# Nanobody edits against an actinomycete tautomerase-like protein

Target, a tautomerase-like protein from Actinomycetes: MPTITIDTPAPRPARRRAIAVRLTRWFADRGVDPAHVVIRFVDTGADTVFTGAVPVDALVRDADALPFASVTCCVGPDRDEWFRADLADEIAAALRVTEQTPFVHLEFRPTAPSLVYFARRGRLVRADQPGSPQKQGNQNR

Starting nanobody, numbered sequentially along its chain: QVQLQESGGGLVQAGGSLRLSCAVSGIDSGYAAFYWYRQAPGKQRELVAIIFISGGTRYADSAKGRFTISRDNTKNTVYLQMDNLKPEDTAVYYCNAFEGDSSYWGQGTQVTVSS

Here is the predicted structure of the unmutated complex.
């Protein structure tokens, strides 16, 4: 159920896939269903993101580095500060944030699982109430 | 129905050791990530240790070198070995499991470290 939206000049498709796979695996190792991880890239160009009344694209000094990123993370409200700091570090690594990146902004929006719906068998169902009997309960392993 | 039951808390002298257990039912411990948290009176609950589904572990700075989280999936149980205990470790310790976007909590076990 985590949703990560990344507003940045669009990386090449292979790079976007690599970032999405990396972040999805990071969540999966922490017990999140990978099918419930949503990674969204929003191609963000000139004069779109502003800080200090100037466009962040005007602050870029190295065309070969990550120019800027604005990231929104919807994660459960029971995730603590340690989890948020660890995720922030992982996102920074995945995006290759460096000293040459003049602007990176990341915001956490606590989002209860009861407020997240996903499609299952043609219906939208809450993330905290899966429709199948026991995706985790079968003991035939 | 998923249940987590902590045990192994108690009173121990500083420098001593305790082993906490978290008995898990209703889910397979091999498919969940497990967390130990603690909360001292008047303080916010804080993370102590994590064991990931992959088997990797991480520790809060206050626990590094003294505490070890482990898992025995044949017993469906998670452990926290606490060595060289200090009065500052006095708290209620909680087991938390995360599986399939759901979070499950135990009731907690009291650890009291006397000087």
């Amino acid at each position: 159920m985590p949703t990560i939206t990344i507003d940045t000049p669009a990386p090449r498709p292979a790079r976007r896939r690599a970032i999405a796979v990396r972040l999805t695996r990071w969540f999966a190792d922490r017990g999140v269903d990978p099918a419930h991880v949503v990674i969204r890239f929003v191609d963000t160009g000139a004069d779109t993101v502003f800080t200090g009344a100037v466009p962040v694209d005007a602050l870029v000094r190295d065309a070969d580095a990550l120019p800027f990123a604005s990231v929104t993370c919807c994660v459960g409200p029971d995730r603590d500060e340690w989890f948020r700091a660890d995720l922030a570090d992982e996102i920074a690594a995945a995006l290759r944030v460096t000293e040459q990146t003049p602007f990176v902004h990341l915001e956490f929006r606590p989002t209860a699982p009861s407020l997240v719906y996903f499609a299952r068998r043609g219906r939208l169902v809450r993330a905290d109430q899966p429709g199948s009997p026991q995706k985790q309960g079968n003991q035939n392993r | 129905q998923v249940q987590l039951q902590e045990s192994g808390g108690g009173l121990v002298q500083a420098g001593g050791s305790l082993r906490l257990s978290c008995a898990v039912s209703g889910i397979d411990s091999g498919y969940a990530a497990f967390y130990w948290y603690r909360q001292a009176p008047g303080k916010q609950r804080e993370l102590v240790a994590i064991i990931f589904i992959s088997g990797g572990t991480r520790y809060a700075d206050s626990a590094k070198g003294r505490f070890t989280i482990s898992r025995d999936n044949t017993k469906n149980t998670v452990y926290l070995q606490m060595d060289n205990l200090k009065p500052e470790d006095t708290a209620v310790y909680y087991c938390n499991a995360f599986e399939g976007d759901s979070s499950y909590w135990g009731q907690g076990t009291q650890v009291t470290v006397s000087s």

All structures and binding outcomes here were predicted by computation, with no experimental affinity measurements behind them.

## The helix carrying Asp29 and Arg30

Round 1 changed the binder's alanine 33 to tyrosine and phenylalanine 52 to glutamate, and was predicted to weaken binding greatly. In the starting design, Ala33 in CDR1 rested against target Arg30, while Phe52 in CDR2 lay against target Asp29 and Arg30. The variant could not be placed reliably on the target. Tyrosine may have crowded the site, or glutamate may have been repelled by Asp29.

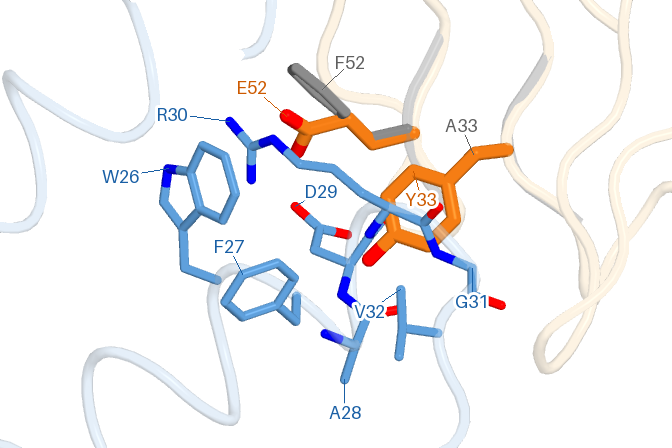
Alanine 33 to tyrosine and phenylalanine 52 to glutamate, overlaid on the earlier pose near target Asp29 and Arg30, with old side chains gray, new ones orange and target residues blue. In every panel, a dashed line is a polar contact in that particular model; some don't hold up in repeat predictions, and the text doesn't count them.

## CDR3 beside Met1 and His36

Round 2 took aspartate 101 to glycine, which was predicted to weaken binding. The binder's Asp101 had hydrogen-bonded to target His36 and to the backbone of target Met1, against which it also packed. Glycine kept only a new backbone hydrogen bond to target Gly31, apparently too little to replace a polar side chain.

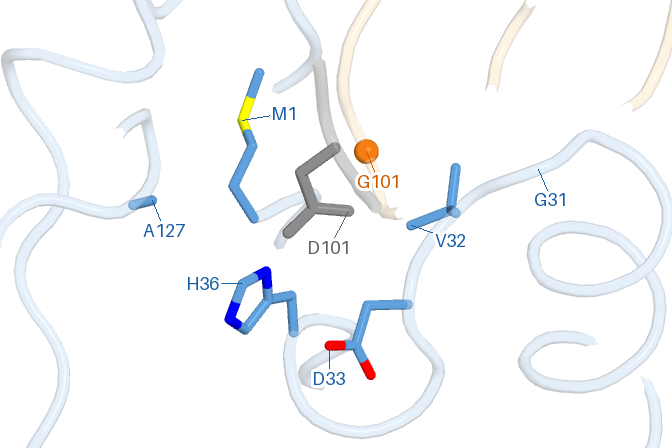
Aspartate 101 to glycine, with target Met1, Gly31 and His36.

Round 3 combined tyrosine 31 to leucine, tyrosine 35 to tryptophan and aspartate 101 to glutamate. Predicted binding weakened sharply. Binder position 31 still had no steady contact, position 35 still only grazed target Arg30 and Arg79, and Glu101 preserved the aspartate's interactions. The binder even gained packing, from Arg58 onto target Asp86 and Ala60 onto target Trp82. These contacts did not explain the loss.

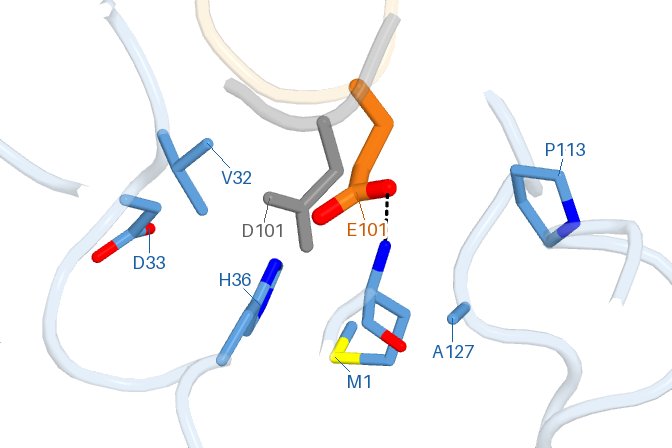
Aspartate 101 to glutamate, with target Met1 and His36.

In round 4, isoleucine 50 to arginine, phenylalanine 52 to arginine and aspartate 101 to methionine were together predicted to weaken binding severely. No dependable complex emerged. The binder's Ile50 had packed against target Trp82, so the edits put positive charge at two hydrophobic positions near target Arg30 and Trp82, while removing a polar partner for target His36. Any of these could have contributed.

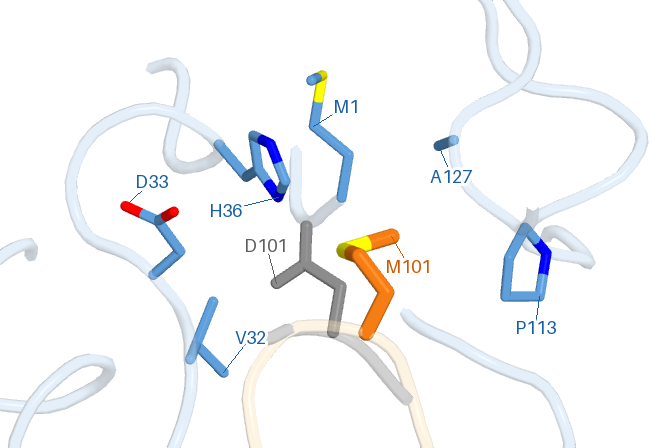
Aspartate 101 to methionine, with target Met1, Asp33 and His36.

Round 5, aspartate 101 to asparagine, left predicted binding about the same. The binder's Asn101 retained the hydrogen bonds to target Met1 and His36 and added packing against the histidine. Because asparagine resembles aspartate but is neutral, hydrogen bonding seemed to matter more here than charge. The starting design remained the running best.

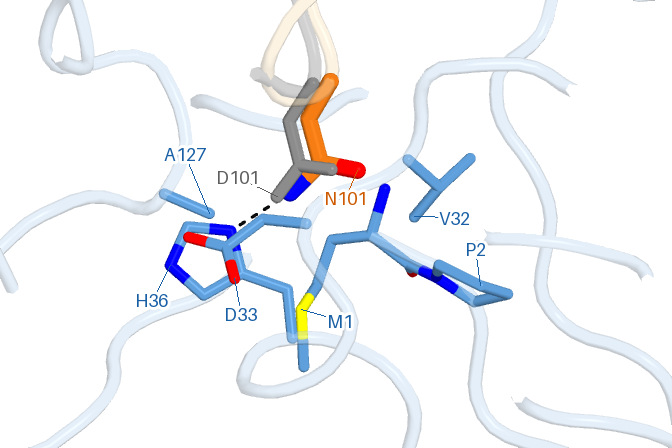
Aspartate 101 to asparagine, with target Met1 and His36.

## The surface from Asp29 to Trp82

Round 6 introduced tyrosine 35 to aspartate, isoleucine 50 to glutamate and phenylalanine 98 to glutamate. The set was predicted to weaken binding greatly, and the binder's placement became uncertain. Its Phe98, in CDR3, had leaned on target Gly31 and Arg79. Although acids can pair with arginines, these replaced three large, uncharged side chains at once, perhaps sacrificing too much packing.

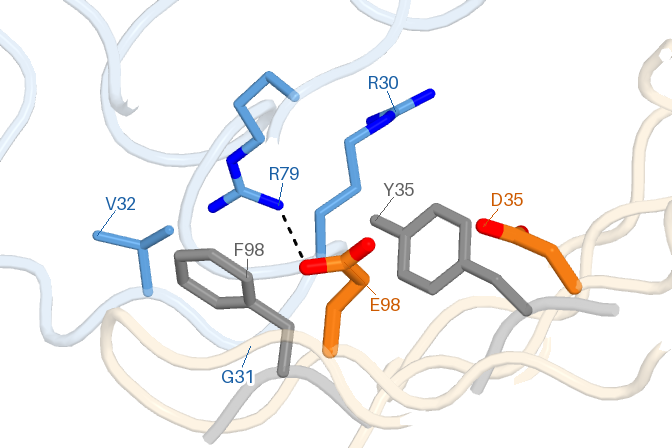
Phenylalanine 98 to glutamate and tyrosine 35 to aspartate, with target Arg30, Gly31 and Arg79.

Serine 54 to phenylalanine, the only edit of round 7, was predicted to make binding far weaker. The binder's Ser54 had hydrogen-bonded to target Asp29 through both side chain and backbone, and the variant had no trustworthy pose. A small hydroxyl suits a carboxylate, whereas a phenyl ring cannot supply that bond and may not have fitted.

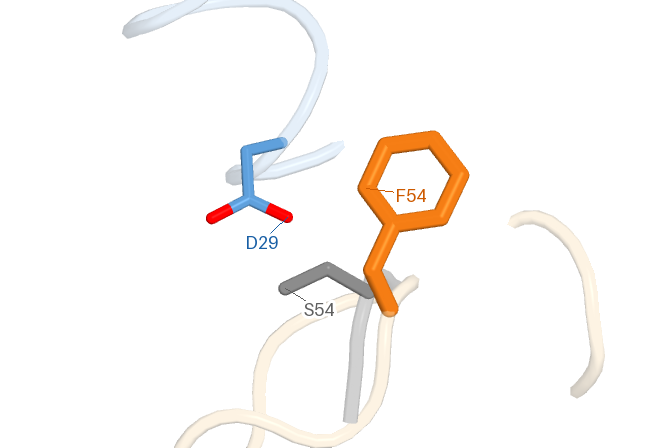
Serine 54 to phenylalanine, with target Asp29.

Round 8 changed tyrosine 35 to phenylalanine, and predicted binding again weakened greatly. Removing just a hydroxyl left the complex unresolved, although the binder's Tyr35 had only brushed target Arg30 and Arg79. Such light contact did not account for the result. The hydroxyl may have helped organize the binder's own surface.

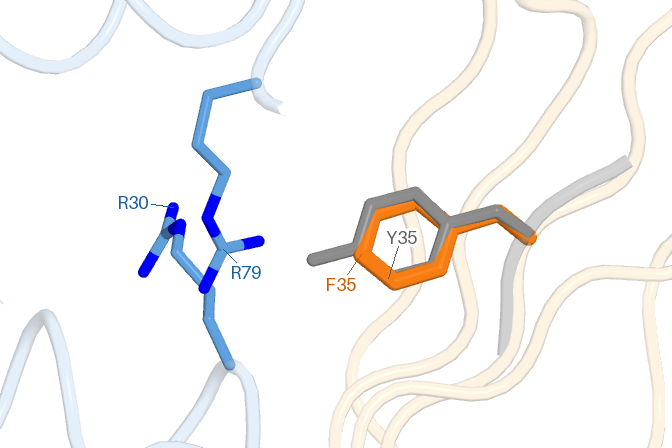
Tyrosine 35 to phenylalanine, with target Arg30 and Arg79.

Round 9 brought together tyrosine 35 to tryptophan, isoleucine 53 to asparagine and glutamate 99 to threonine, for a large predicted weakening. The binder's Ile53 had packed on target Asp29 and shared a backbone hydrogen bond with it, while Glu99 scarcely reached target Gly31. No reliable pose remained. Lost isoleucine packing was one possible cause, but Trp35 had also appeared in the much weaker round 3 variant.

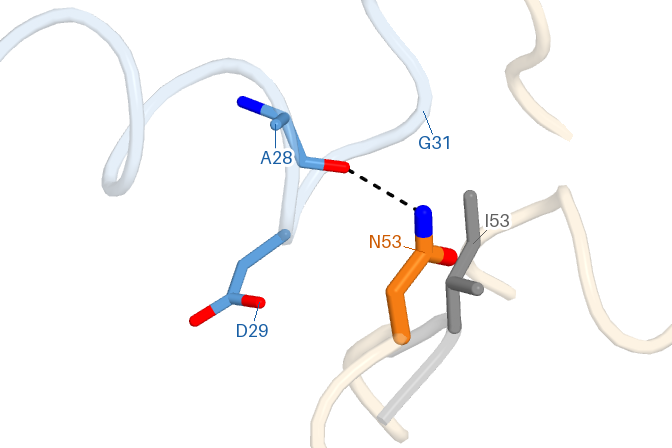
Isoleucine 53 to asparagine, with target Ala28, Asp29 and Gly31.

With arginine 58 to tryptophan, round 10 was predicted to weaken binding drastically. The binder's Arg58, in CDR2, had lain against target Trp82 and formed a salt bridge with target Asp86, despite the nearby positive charge of target Arg30. The variant found no convincing placement. A long, flexible, positive side chain can both pack and pair, which a rigid, neutral ring probably could not match.

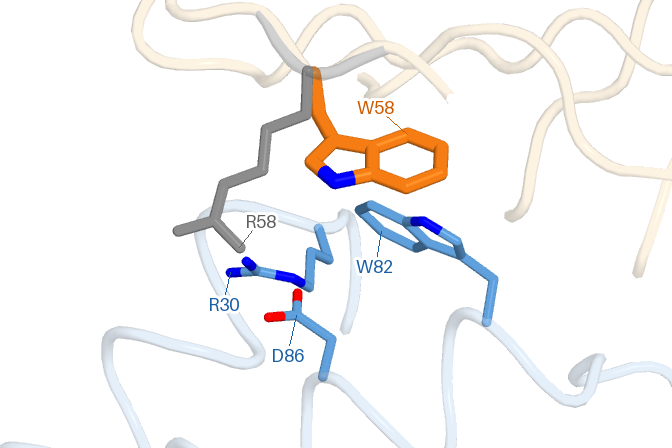
Arginine 58 to tryptophan, overlaid on the earlier pose, with target Arg30, Trp82 and Asp86.

Round 11 made aspartate 28 to isoleucine, phenylalanine 52 to tyrosine and phenylalanine 98 to serine. Binding was predicted to be much weaker, with no settled pose. The binder's Asp28 had lacked a steady target contact, but both phenylalanines had been in the interface. Serine probably could not cover target Gly31 and Arg79 as Phe98 had, though its effect was not isolated.

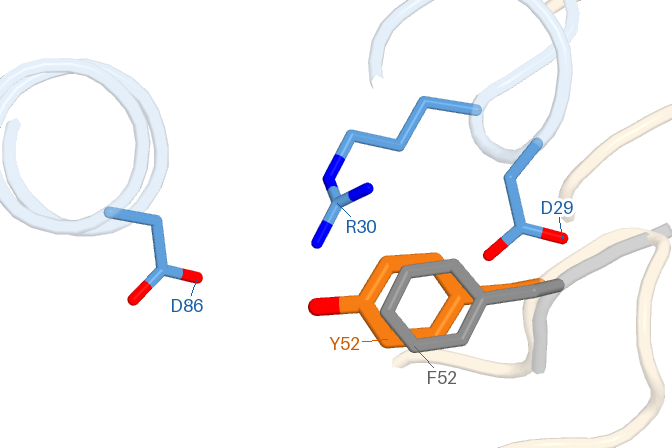
Phenylalanine 52 to tyrosine, with target Asp29, Arg30 and Asp86.

## Asp78, Arg79 and neighboring Arg30

Round 12 paired phenylalanine 98 to glutamate with serine 103 to arginine, and was predicted to strengthen binding. The binder's Glu98 still packed on target Gly31 but now formed a salt bridge with target Arg79. Where Ser103 had hardly reached target Asp78, Arg103 made a salt bridge and a hydrogen bond to its backbone, though it sat near target Arg79's like charge. Matching both charges of this loop plausibly helped, and suggested that Glu98 alone had not caused the round 6 loss. Both edits entered the running best.

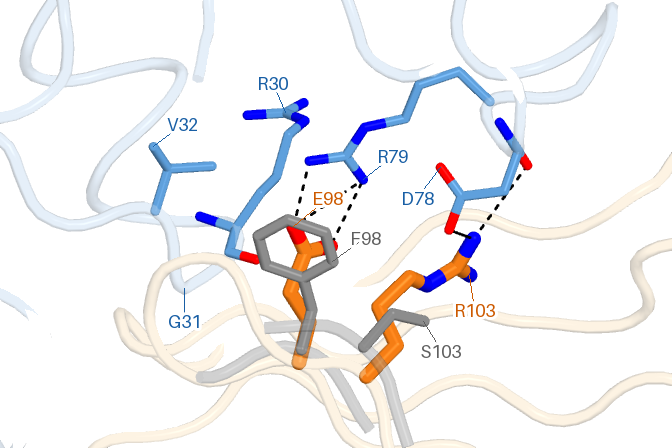
Phenylalanine 98 to glutamate and serine 103 to arginine, with target Gly31, Asp78 and Arg79.

In round 13, tyrosine 31 to phenylalanine and phenylalanine 52 to tyrosine were predicted to weaken binding relative to that running best. Binder position 31 had no steady contact before or after. Tyr52 kept the packing on target Asp29 and Arg30 and added a hydrogen bond to Arg30. The contacts left the decline unexplained, showing that an extra hydrogen bond need not improve a design.

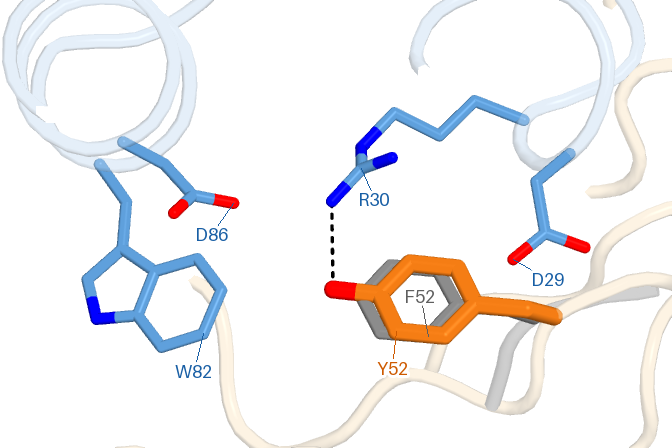
Phenylalanine 52 to tyrosine, with target Asp29, Arg30 and Trp82.

## The Gly31 loop and its flanking helices

Round 14 changed aspartate 101 to serine, which was predicted to strengthen binding and was carried forward. The binder's Asp101 had been packing on target Met1 and hydrogen-bonding to target His36. Ser101 gave up Met1, kept the His36 bond, packed against that histidine and hydrogen-bonded to the backbones of target Gly31 and Asp33. Serine seemingly sat closer to the loop than aspartate or asparagine could, while keeping a polar group that glycine lacked.

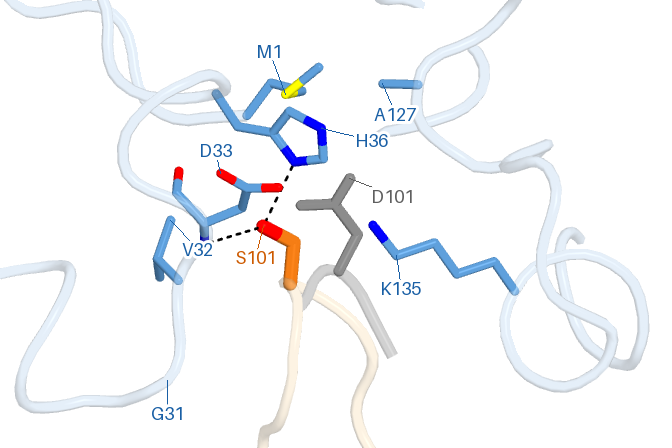
Aspartate 101 to serine, with target Met1, Gly31, Asp33 and His36.

Isoleucine 53 to tyrosine and glycine 100 to threonine followed in round 15, where predicted binding weakened greatly. Both binder positions had made backbone hydrogen bonds, Ile53 to target Asp29 and Gly100 to target Gly31. The variant's position on the target was uncertain. Such bonds demand close approach, which a large ring or a branched side chain might have disturbed.

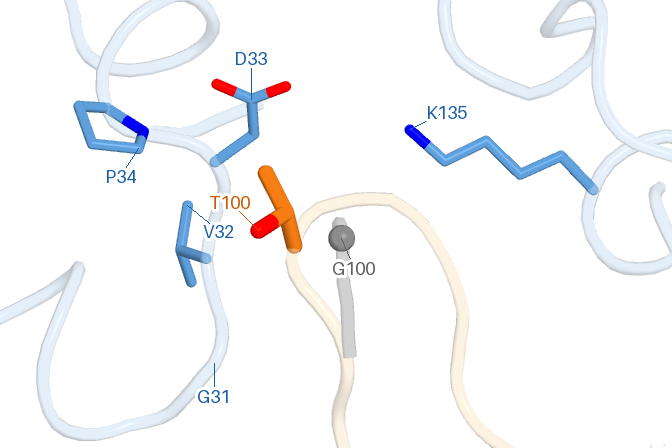
Glycine 100 to threonine, overlaid on the earlier pose, with target Gly31, Val32 and Asp33.

Round 16 comprised serine 54 to glutamate, glutamate 98 to aspartate and glycine 100 to aspartate. It was predicted to weaken binding heavily and yielded no reliable complex. The binder's Glu54 would have set an acid against target Asp29 in place of a hydroxyl, and Asp100 another near target Asp33. The shorter Asp98 may also have struggled to reach target Arg79.

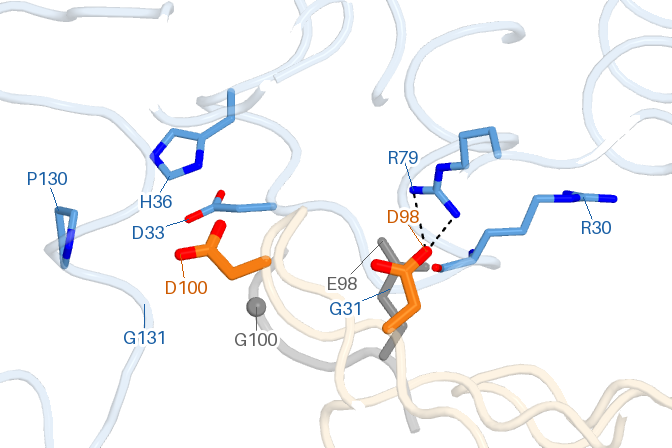
Glycine 100 to aspartate and glutamate 98 to aspartate, with target Gly31, Asp33 and Arg79.

For round 17, the edits were arginine 58 to lysine, glutamate 99 to tyrosine and glycine 100 to asparagine. They were predicted to strengthen binding, and all joined the running best. The binder's Lys58 kept the packing on target Trp82 and the salt bridge to Asp86, still near Arg30. Tyr99 only skimmed target Gly31, and Asn100 preserved the backbone bond to it, so glycine was not required there. The unchanged contacts neither explained the gain nor singled out an edit.

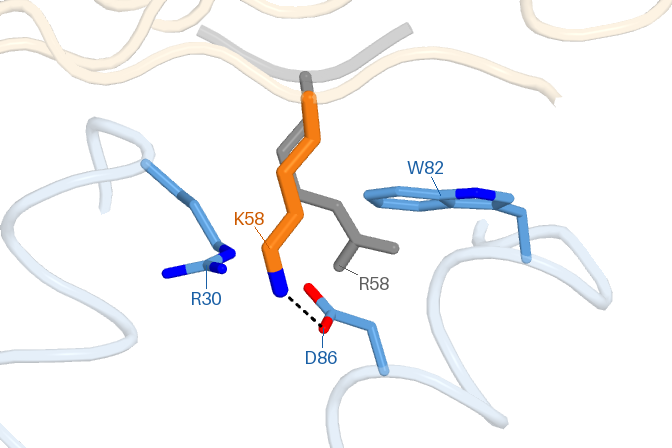
Arginine 58 to lysine, with target Arg30, Trp82 and Asp86.

Round 18 tried alanine 33 to lysine, serine 54 to phenylalanine and arginine 103 to lysine. A large weakening of binding was predicted, without a credible pose. The binder's Phe54 had been enough for such a loss in round 7, and Lys33 would have placed positive charge against target Arg30. Whether Lys103 could keep the salt bridge to target Asp78 remained unknown.

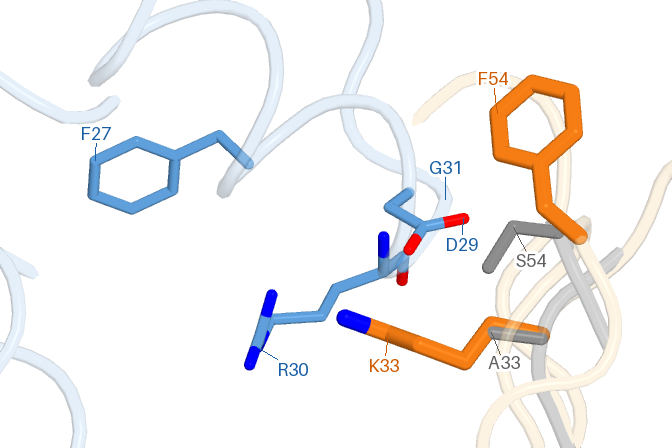
Serine 54 to phenylalanine and alanine 33 to lysine, overlaid on the earlier pose, with target Asp29 and Arg30.

## The whole interface

The best design overall came from round 17 and carried Lys58, Glu98, Tyr99, Asn100, Ser101 and Arg103. It was predicted to bind far more strongly than the starting nanobody, with a confidently modelled interface.

Final nanobody: QVQLQESGGGLVQAGGSLRLSCAVSGIDSGYAAFYWYRQAPGKQRELVAIIFISGGTKYADSAKGRFTISRDNTKNTVYLQMDNLKPEDTAVYYCNAEYNSSRYWGQGTQVTVSS

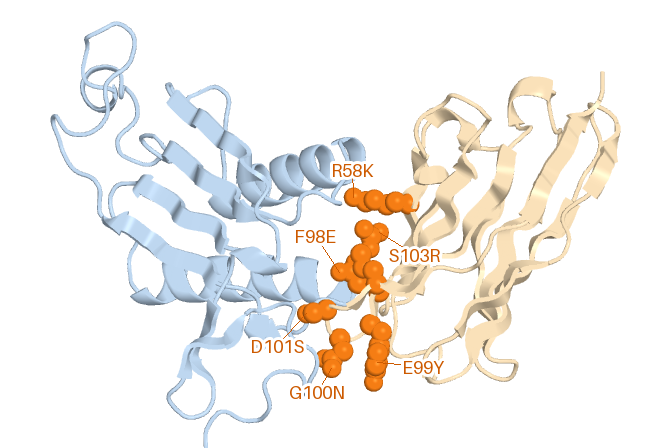
The whole final complex, with the target pale blue, the binder pale orange and side chains that differ from the start as orange spheres.

Against the target's Asp29 and Arg30, the predictions favored keeping the binder's small Ala33, hydrophobic Phe52 and Ile53, and hydroxyl-bearing Ser54. Target Trp82 was covered by the binder's aliphatic Leu47 and Ile50, with a long, positive side chain at position 58 reaching target Asp86. Opposite target Asp78 and Arg79, the favored binder pair was arginine at 103 and glutamate at 98. Along target Gly31, Asp33 and His36, the predictions favored backbone hydrogen bonding from binder positions 100 and 101, with a small, polar serine at 101.

The clearest edits to avoid were aromatic rings at binder positions 54 and 58, glycine at 101 and removal of the Tyr35 hydroxyl. Charges at binder positions 33, 50 and 52 also accompanied large predicted losses, though only in combination with other edits.